# Side-chain swaps in a nanobody designed against streptococcal acyl carrier protein

The target is an acyl carrier protein from Streptococcus, a small protein of the family that carries acyl chains during fatty acid synthesis.

Target sequence: MTKDEIYARIQKILVEQKGEDFLISPDLSLNDQIAEDSVEVMEFVISLEDEFGMDISDHDIENLTTLSDIVSYIQNKNVR

Starting nanobody (VHH) sequence: QVQLVESGGGVVQPGRSLRLSCAASGFTLGDYTSGWYRQAPGKQRELVASIFRSGSGKYYADSVKGRFTISRDNSKNTMYLQMNSLKPEDTAVYYCAKLTQIGPGKYELVWGQGTQVTVSS

Structure prediction before any mutation:
């Protein structure tokens, strides 16, 4: 998958979770702007796992700071 | 002063095309993630298309994929929405917006005034 395709799917997820006005940008932070607490982080991560057909370990989540980090992670893990 | 001014709206028949423009002043549009939204009567405002500040990332709502194209001309400080194969369902006020940081970790959209697009026979 290209990064553009991954961003587009995430934009749809976040519109559903955060509202129709939510606009992604690569520099959005996971813990401040995408999610407000650990429950929302887990909900978003579960949505990513379901959308992209992968498991994201707790260790890997700790290293994902921005949306661009998340997209790169998904792209690399989705590559065979 | 920071301004976004939409133009190019109008009344057209189904199947026709329109090109919307969003002229920015008081700031450099290419420094911000920006997009087009629309609000039809009685509906919530929805994101139609967006473009990252780098120009490399673009998003389209499912309802407009393959028909609408977002672009930006940094030399004119203007964003565009090319709308092809227009349908009555595309009837709405169209707004351009930019993503603005208002504090550490806080972002807000800054909106234009809107331009009406009406698609009817």
């Amino acid at each position: 998958m290209t990064k553009d395709e991954i961003y587009a799917r995430i934009q749809k997820i976040l519109v559903e979770q955060k509202g129709e006005d939510f606009l992604i940008s690569p520099d959005l932070s996971l813990n401040d702007q995408i999610a407000e607490d650990s429950v929302e982080v887990m909900e978003f991560v579960i949505s990513l796992e379901d959308e992209f057909g992968m498991d994201i370990s707790d260790h890997d989540i700790e290293n994902l700071t921005t949306l661009s980090d998340i997209v790169s992670y998904i792209q690399n893990k989705n590559v065979r | 002063q920071v301004q976004l001014v939409e133009s190019g709206g109008g009344v057209v028949q189904p199947g026709r095309s329109l090109r919307l423009s969003c002229a920015a002043s008081g700031f450099t549009l290419g420094d911000y993630t920006s997009g087009w939204y629309r609000q039809a009567p009685g509906k919530q405002r929805e994101l139609v298309a967006s473009i990252f500040r780098s120009g490399s990332g673009k998003y389209y709502a499912d309802s407009v994929k393959g028909r609408f194209t977002i672009s930006r001309d940094n030399s004119k400080n203007t964003m565009y929405l090319q709308m092809n194969s227009l349908k009555p369902e595309d009837t709405a006020v169209y707004y351009c917006a930019k993503l603005t940081q208002i504090g550490p970790g806080k972002y807000e959209l800054v909106w234009g005034q809107g331009t009406q697009v009406t698609v009817s026979s």

The site consists mainly of the target's first helix and the loop that follows it. Residues are numbered sequentially along each chain, not by an antibody scheme. All structures and outcomes described here are computational predictions, untested by experiment.

In the starting design, the binder's framework meets target Asp21 through Tyr37, Arg45 and Trp111, rests Leu47 on target Gln11 and Leu23, and pairs Asp62 with target Lys12. The binding loops contribute Thr33 (CDR1), Phe52 and Tyr59 (CDR2), and Tyr107 and Leu109 (CDR3). Each round swaps binder residues in the template, meaning the best design so far.

## Round 1

Relative to the template, Phe52Ile + Gly57His makes the predicted interaction with the target weaker. In CDR2, Phe52 lies against target Tyr7, Ile24 and Pro26, while Gly57 only grazes Asp4. The variant cannot be placed reliably. Isoleucine may cover this patch less well than a flat ring, although the added bulk of histidine could also matter. Neither swap is kept.

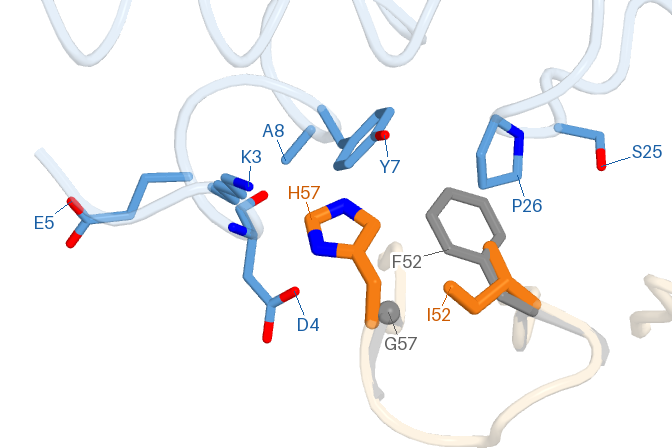
Phe52Ile + Gly57His overlaid on the template pose near target Asp4, Tyr7 and Pro26, with old side chains gray, new ones orange and target residues blue. These views use one predicted model apiece and draw its polar contacts as dashes; a bond that most other predictions lack is treated as absent in the text.

## Round 2

With Ser34Met, predicted binding comes out stronger than for the template. Ser34, in CDR1, has no lasting contact with the target, and methionine only brushes target Leu23, so the contacts explain little. This position usually points into a nanobody's core, where a larger nonpolar side chain might steady the loop bearing Thr33. Met34 is carried forward.

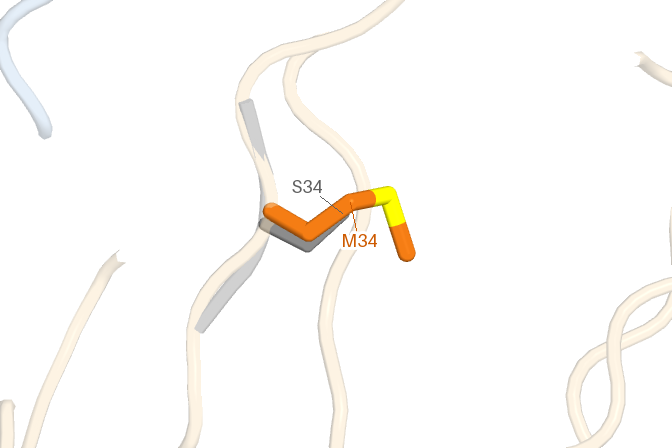
Ser34Met, with no target residue near enough to be drawn.

## Round 3

It would seem that Lys58Arg + Gln101Leu leaves predicted affinity for the target much higher. Either residue at CDR2 position 58 just reaches target Asp4. In CDR3, Gln101 skims target Gln33, whereas Leu101 settles against Asp27, Leu28 and Gln33. Binder Tyr107 also trades its packing on Gln33 for packing on target Phe22 and a hydrogen bond to the Leu23 backbone, while binder Arg45 loses its salt bridge to Asp21.

Better nonpolar coverage around target Leu28 is a plausible cause of the gain, though neither swap is tested alone. Both enter the template.

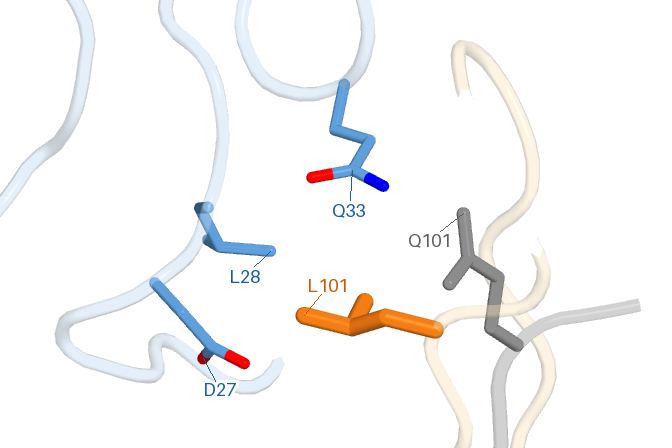
Gln101Leu beside target Asp27, Leu28 and Gln33.

## Round 4

Relative to the template, Tyr59Phe + Gly103Leu makes the modelled interaction neither stronger nor weaker. Phenylalanine rests on Ala8 and Gln11 of the target helix just as tyrosine does, suggesting that the ring matters more than the hydroxyl. At CDR3 position 103, leucine has the same marginal contact with target Gln33 as glycine. The template is unchanged.

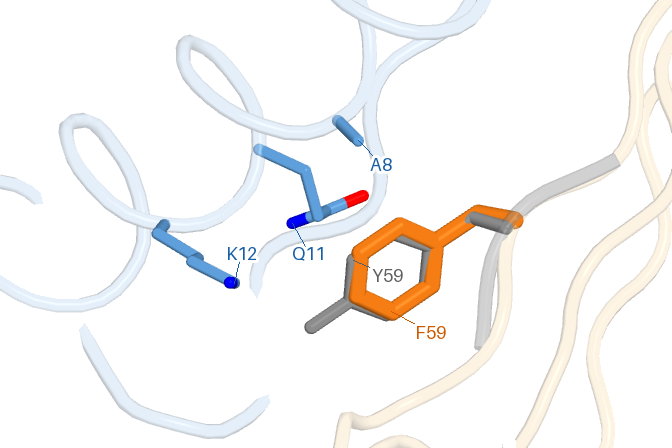
Tyr59Phe beside target Ala8, Gln11 and Lys12.

## Round 5

With Ser56Lys + Leu99Lys + Gly103Tyr, computed binding comes out far weaker than for the template. The original contacts are all light: Ser56 with target Asp4, Leu99 with Leu23, Ile24 and Ser25, and Gly103 with Gln33. No dependable pose emerges for the variant. A charge at CDR3 position 99 may be costly beside a largely nonpolar stretch, but the effects cannot be separated. All three swaps are dropped.

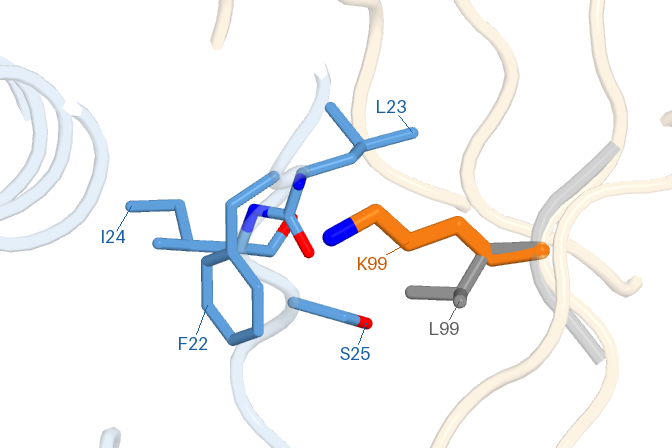
Leu99Lys overlaid on the template pose near target Leu23, Ile24 and Ser25.

## Round 6

It would seem that Phe52Val + Arg58Met leaves expected affinity much lower. Phe52 spans target Tyr7, Ile24, Ser25 and Pro26, while Arg58 hardly reaches Asp4. The variant's placement is uncertain. Valine is probably too small to bridge helix and loop as the ring does, and losing a positive charge near Asp4 may add to the cost. The template stands.

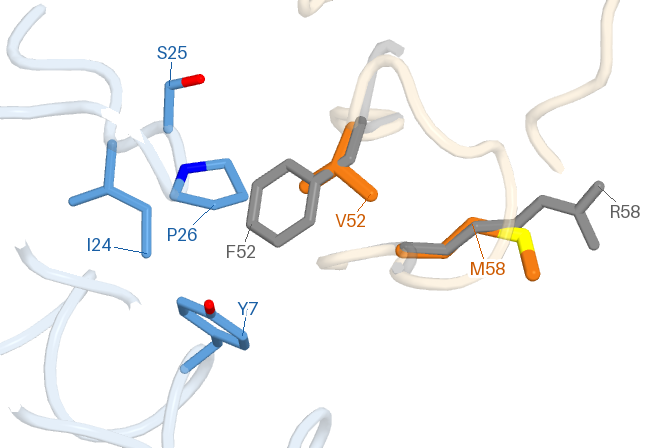
Phe52Val + Arg58Met overlaid on the template pose near target Tyr7, Ile24 and Pro26.

## Round 7

Relative to the template, Tyr59Phe + Leu99Glu + Gly105Leu makes the predicted interaction far weaker, with no well-defined complex. Phe59 keeps its helix contacts in round 4, so the CDR3 swaps are the likelier causes. Glutamate would put a charge beside target Leu23 and Ile24, and leucine replaces a flexible glycine that skirts target Asp32 and Gln33. None is retained.

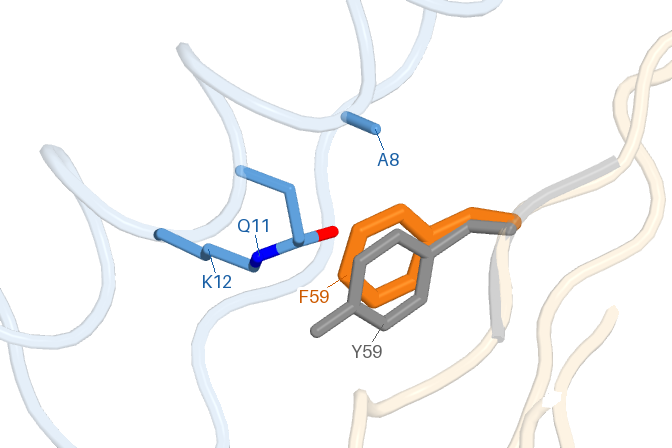
Tyr59Phe overlaid on the template pose near target Ala8, Gln11 and Lys12.

## Round 8

With Leu101Tyr + Lys106Asp, modelled binding comes out much weaker than for the template. Leu101 fits against target Asp27, Leu28 and Gln33, and the backbone of binder Lys106 hydrogen-bonds to Gln33. The new contacts cannot be assigned with confidence. Tyrosine may be too bulky for the space, and aspartate may be repelled by this acidic target loop. The pair is discarded.

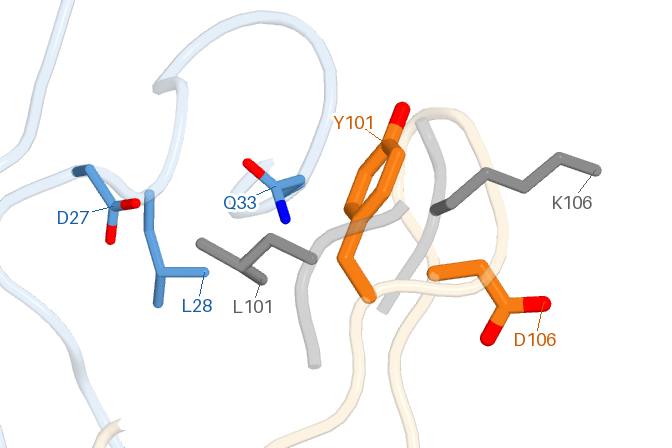
Leu101Tyr + Lys106Asp with target Asp27, Leu28 and Gln33.

## Round 9

It would seem that Thr33Ser + Leu101Arg leaves computed affinity far lower. Thr33 sits against target Leu23 and Ser25 and hydrogen-bonds to the latter. Serine retains the hydroxyl but lacks the methyl group, while arginine puts a long, charged chain where leucine meets target Leu28. Either could loosen the packing, but the variant has no trustworthy pose to show how. Neither is kept.

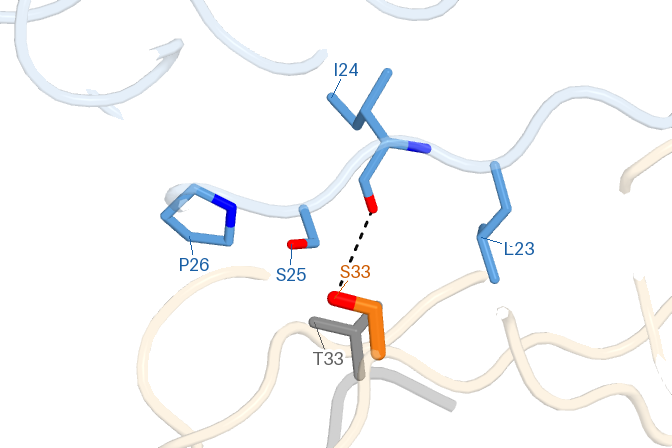
Thr33Ser beside target Leu23, Ile24 and Ser25.

## Round 10

Relative to the template, Phe52Met + Tyr59Thr + Gly105Tyr makes the expected interaction much weaker. CDR2 loses both the ring on target Tyr7 and Pro26 and the ring on Ala8 and Gln11, while CDR3 gains a large side chain near target Asp32 and Gln33. Lost packing and crowding are both possible causes, as the binding geometry is unresolved. The template remains as it is.

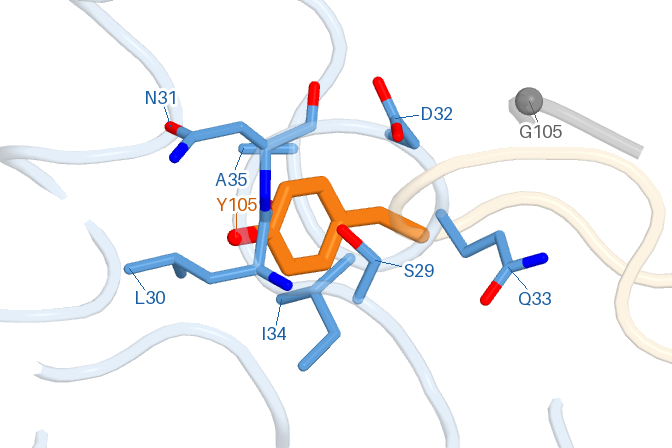
Gly105Tyr overlaid on the template pose near target Asn31, Asp32 and Gln33.

## Round 11

With Met34Ser + Thr100Glu + Leu101Arg, predicted binding comes out far weaker than for the template, and no reliable pose is found. The set undoes the favorable swap of round 2 and again replaces the leucine on target Leu28, either of which could account for a loss. Thr100 has no persistent target contact, so the role of glutamate is unclear. The swaps are dropped.

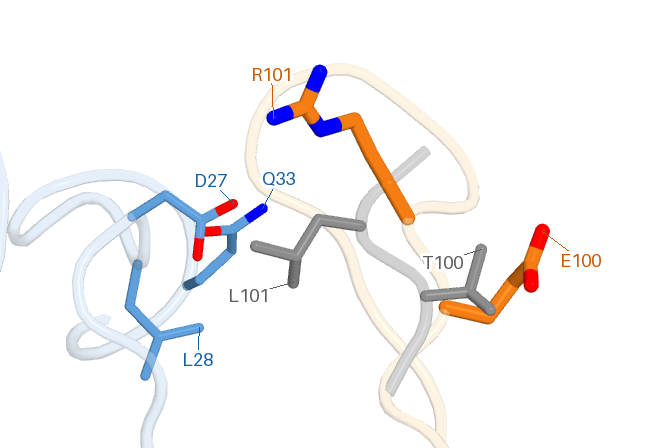
Thr100Glu + Leu101Arg overlaid on the template pose near target Asp27, Leu28 and Gln33.

## Round 12

It would seem that Ile102Thr + Tyr107Pro leaves predicted affinity higher. Position 102 in CDR3 makes no steady contact before or after. Tyr107 lies on target Phe22 and Leu28 and hydrogen-bonds to the Leu23 backbone; proline gives up that bond, keeps both packing partners and adds Gln33.

Its compact ring may stiffen CDR3 while still covering the nonpolar surface, though Thr102 could contribute indirectly. Both swaps join the template.

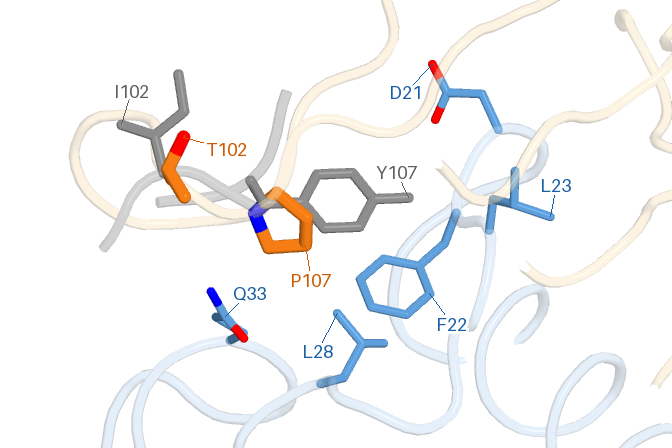
Ile102Thr + Tyr107Pro with target Phe22, Leu23, Leu28 and Gln33.

## Round 13

Relative to the template, Met34Ser + Arg58Lys + Pro107Phe makes the computed interaction far weaker. Arg58 has no regular target contact in this template, and lysine preserves its charge. Losing Met34, or the rigid proline against target Phe22, Leu28 and Gln33, therefore seems more likely to matter, although the variant cannot be positioned with confidence. It is set aside.

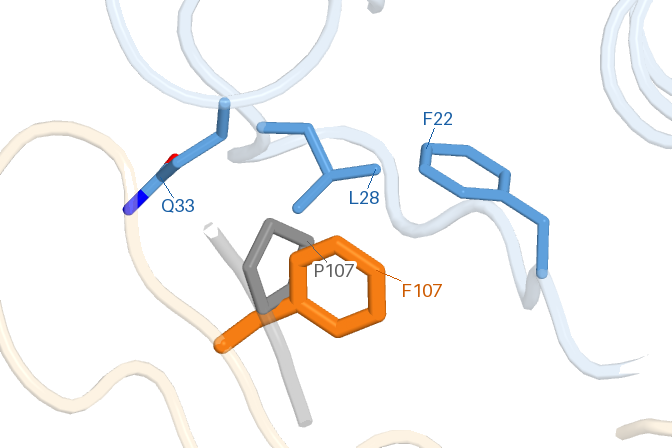
Pro107Phe beside target Phe22, Leu28 and Gln33.

## Round 14

With Thr33Tyr, expected binding comes out much weaker than for the template. Here the loss traces to a single swap. Threonine combines close packing on target Leu23 and Ser25 with a hydrogen bond to Ser25. Tyrosine yields no convincing pose, probably because its ring does not fit and its hydroxyl lies too far out to make the same bond. Thr33 stays.

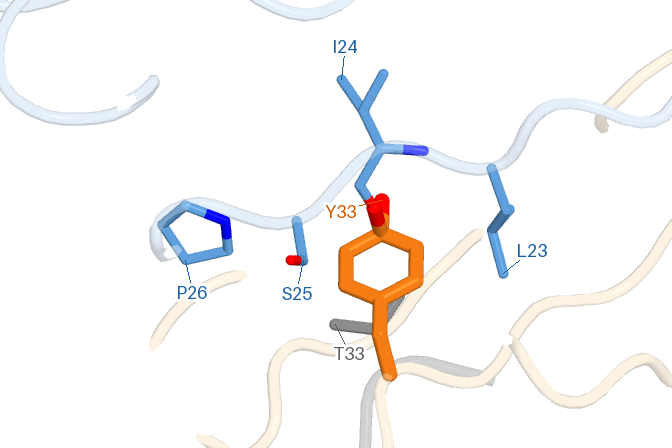
Thr33Tyr beside target Leu23, Ser25 and Pro26.

## Round 15

It would seem that Arg53Glu + Leu101Gln + Pro107Tyr leaves modelled affinity far lower. In CDR2, Arg53 lightly contacts target Asp27, and glutamate brings a like charge close to it. Gln101 gives up leucine's packing on target Asp27 and Leu28 and only grazes Gln33. Tyr107 retains Leu28 and Gln33 and hydrogen-bonds to the latter, but loses Phe22. Repulsion and reduced nonpolar contact appear to outweigh the new bond. None of the swaps is kept.

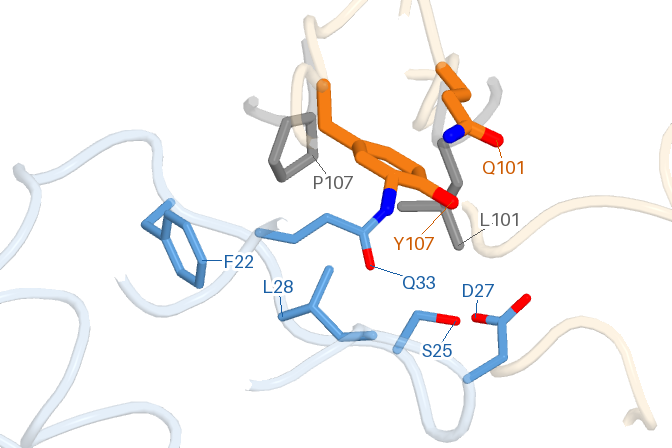
Leu101Gln + Pro107Tyr with target Phe22, Asp27, Leu28 and Gln33.

## Round 16

Relative to the template, Ser50Arg + Leu99Gln makes the predicted interaction much weaker. Both positions face target Leu23, which Ser50 in CDR2 brushes and Leu99 now packs against. The variant has no clear binding mode, but a bulky cation and a polar amide would plausibly be poor neighbors for that leucine. The template is retained.

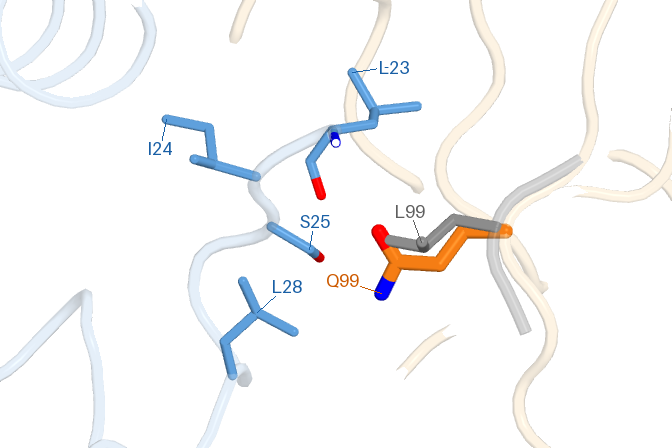
Leu99Gln overlaid on the template pose near target Leu23, Ser25 and Leu28.

## Round 17

With Thr33Ser + Met34Ser, computed binding comes out far weaker than for the template, and the pose is uncertain. CDR1 loses the threonine methyl group near target Leu23 and Ser25, together with the methionine favored in round 2. Because both change at once, the cost of serine at position 33 remains unknown. Both swaps are rejected.

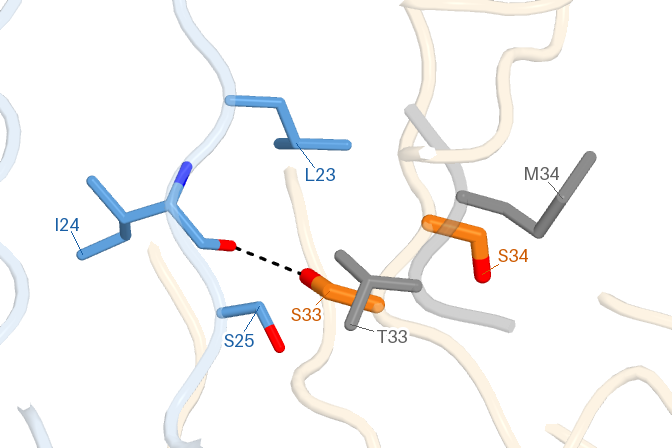
Thr33Ser + Met34Ser with target Leu23, Ile24 and Ser25.

## Round 18

It would seem that Ser50Asp + Lys106Arg + Leu109Asn leaves expected affinity much lower. Leu109 lies against target Asp21 and Leu23, whereas Ser50 and Lys106 only skim target Leu23 and Glu36, respectively. No secure placement is obtained. Since position 106 keeps its charge, more polar surroundings for Leu23 are the likelier explanation. The template does not change.

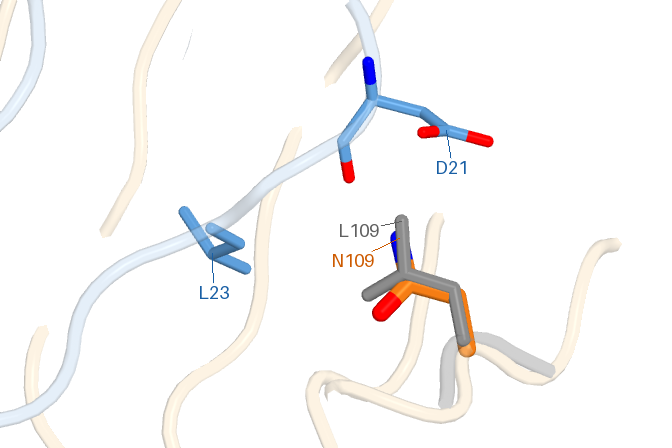
Leu109Asn overlaid on the template pose near target Asp21 and Leu23.

## Round 19

Relative to the template, Arg53Ser + Gly55Glu + Arg58Thr makes the predicted interaction stronger. All three lie in CDR2. Gly55 has no steady contact, but glutamate reaches out to hydrogen-bond with target Tyr7 and Ser68 and lies against Tyr7 and Pro26. Ser53 loses arginine's faint contact with target Asp27, and Thr58 just reaches Asp4.

A carboxylate is well suited to accept hydrogen bonds from two hydroxyls, so Glu55 offers the most direct explanation, although it is not tested alone. All three swaps are kept.

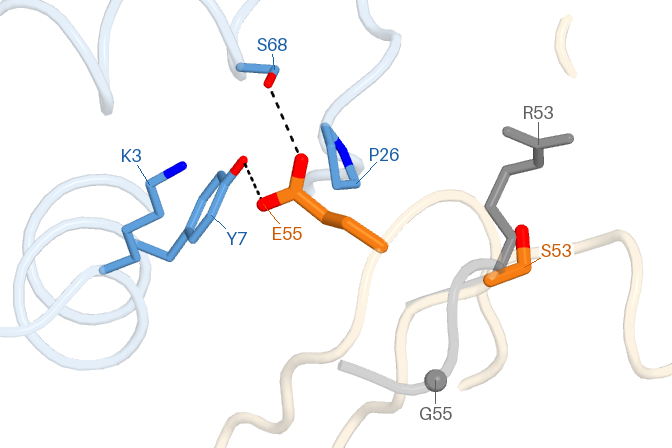
Arg53Ser + Gly55Glu near target Tyr7, Pro26 and Ser68, with the old binder overlaid on the new pose.

## The final design

The design from round 19 is the best overall, with predicted binding far stronger than at the start. It carries Ser34Met + Arg53Ser + Gly55Glu + Lys58Thr + Gln101Leu + Ile102Thr + Tyr107Pro.

Final sequence: QVQLVESGGGVVQPGRSLRLSCAASGFTLGDYTMGWYRQAPGKQRELVASIFSSESGTYYADSVKGRFTISRDNSKNTMYLQMNSLKPEDTAVYYCAKLTLTGPGKPELVWGQGTQVTVSS

Its interface is modelled with confidence and again includes the salt bridge from binder Arg45 to target Asp21. In CDR3, the Gly103 backbone hydrogen-bonds to target Gln33, the Gly105 backbone to that of target Asp32, and Lys106 to the backbone of target Lys18.

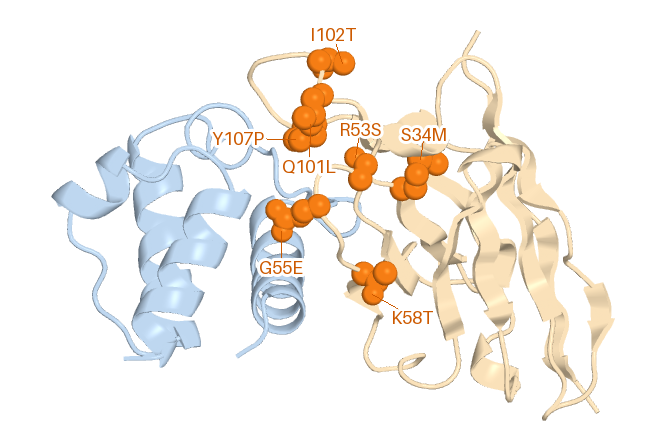
The final complex, with the target pale blue, the binder pale orange and side chains that differ from the start as orange spheres.

## What this target wants from a binder

The predictions favor compact, largely nonpolar side chains along the target loop. Binder Leu47, Leu99 and Leu109 surround target Leu23, Leu101 and Pro107 cover Leu28, and Thr33 supplies a small hydrogen-bonding partner for Ser25. Met34 is favored despite little direct contact, perhaps as internal support.

Toward the target's helices, the models favor aromatic rings at binder positions 52 and 59 and, probably, a glutamate at 55 to meet target Tyr7 and Ser68. The framework contacts of Tyr37, Arg45 and Trp111 with target Asp21, and of Asp62 with Lys12, complete the interface, though no swap probes them.

The clearest thing to avoid is a bulky ring at position 33. Combined swaps also argue, less directly, against removing the ring at 52, placing charged or polar residues at 99, 101 or 109, and setting an acid beside target Asp27. Large side chains at 105 appear only in variants predicted to bind far more weakly, so glycine is the safer choice there.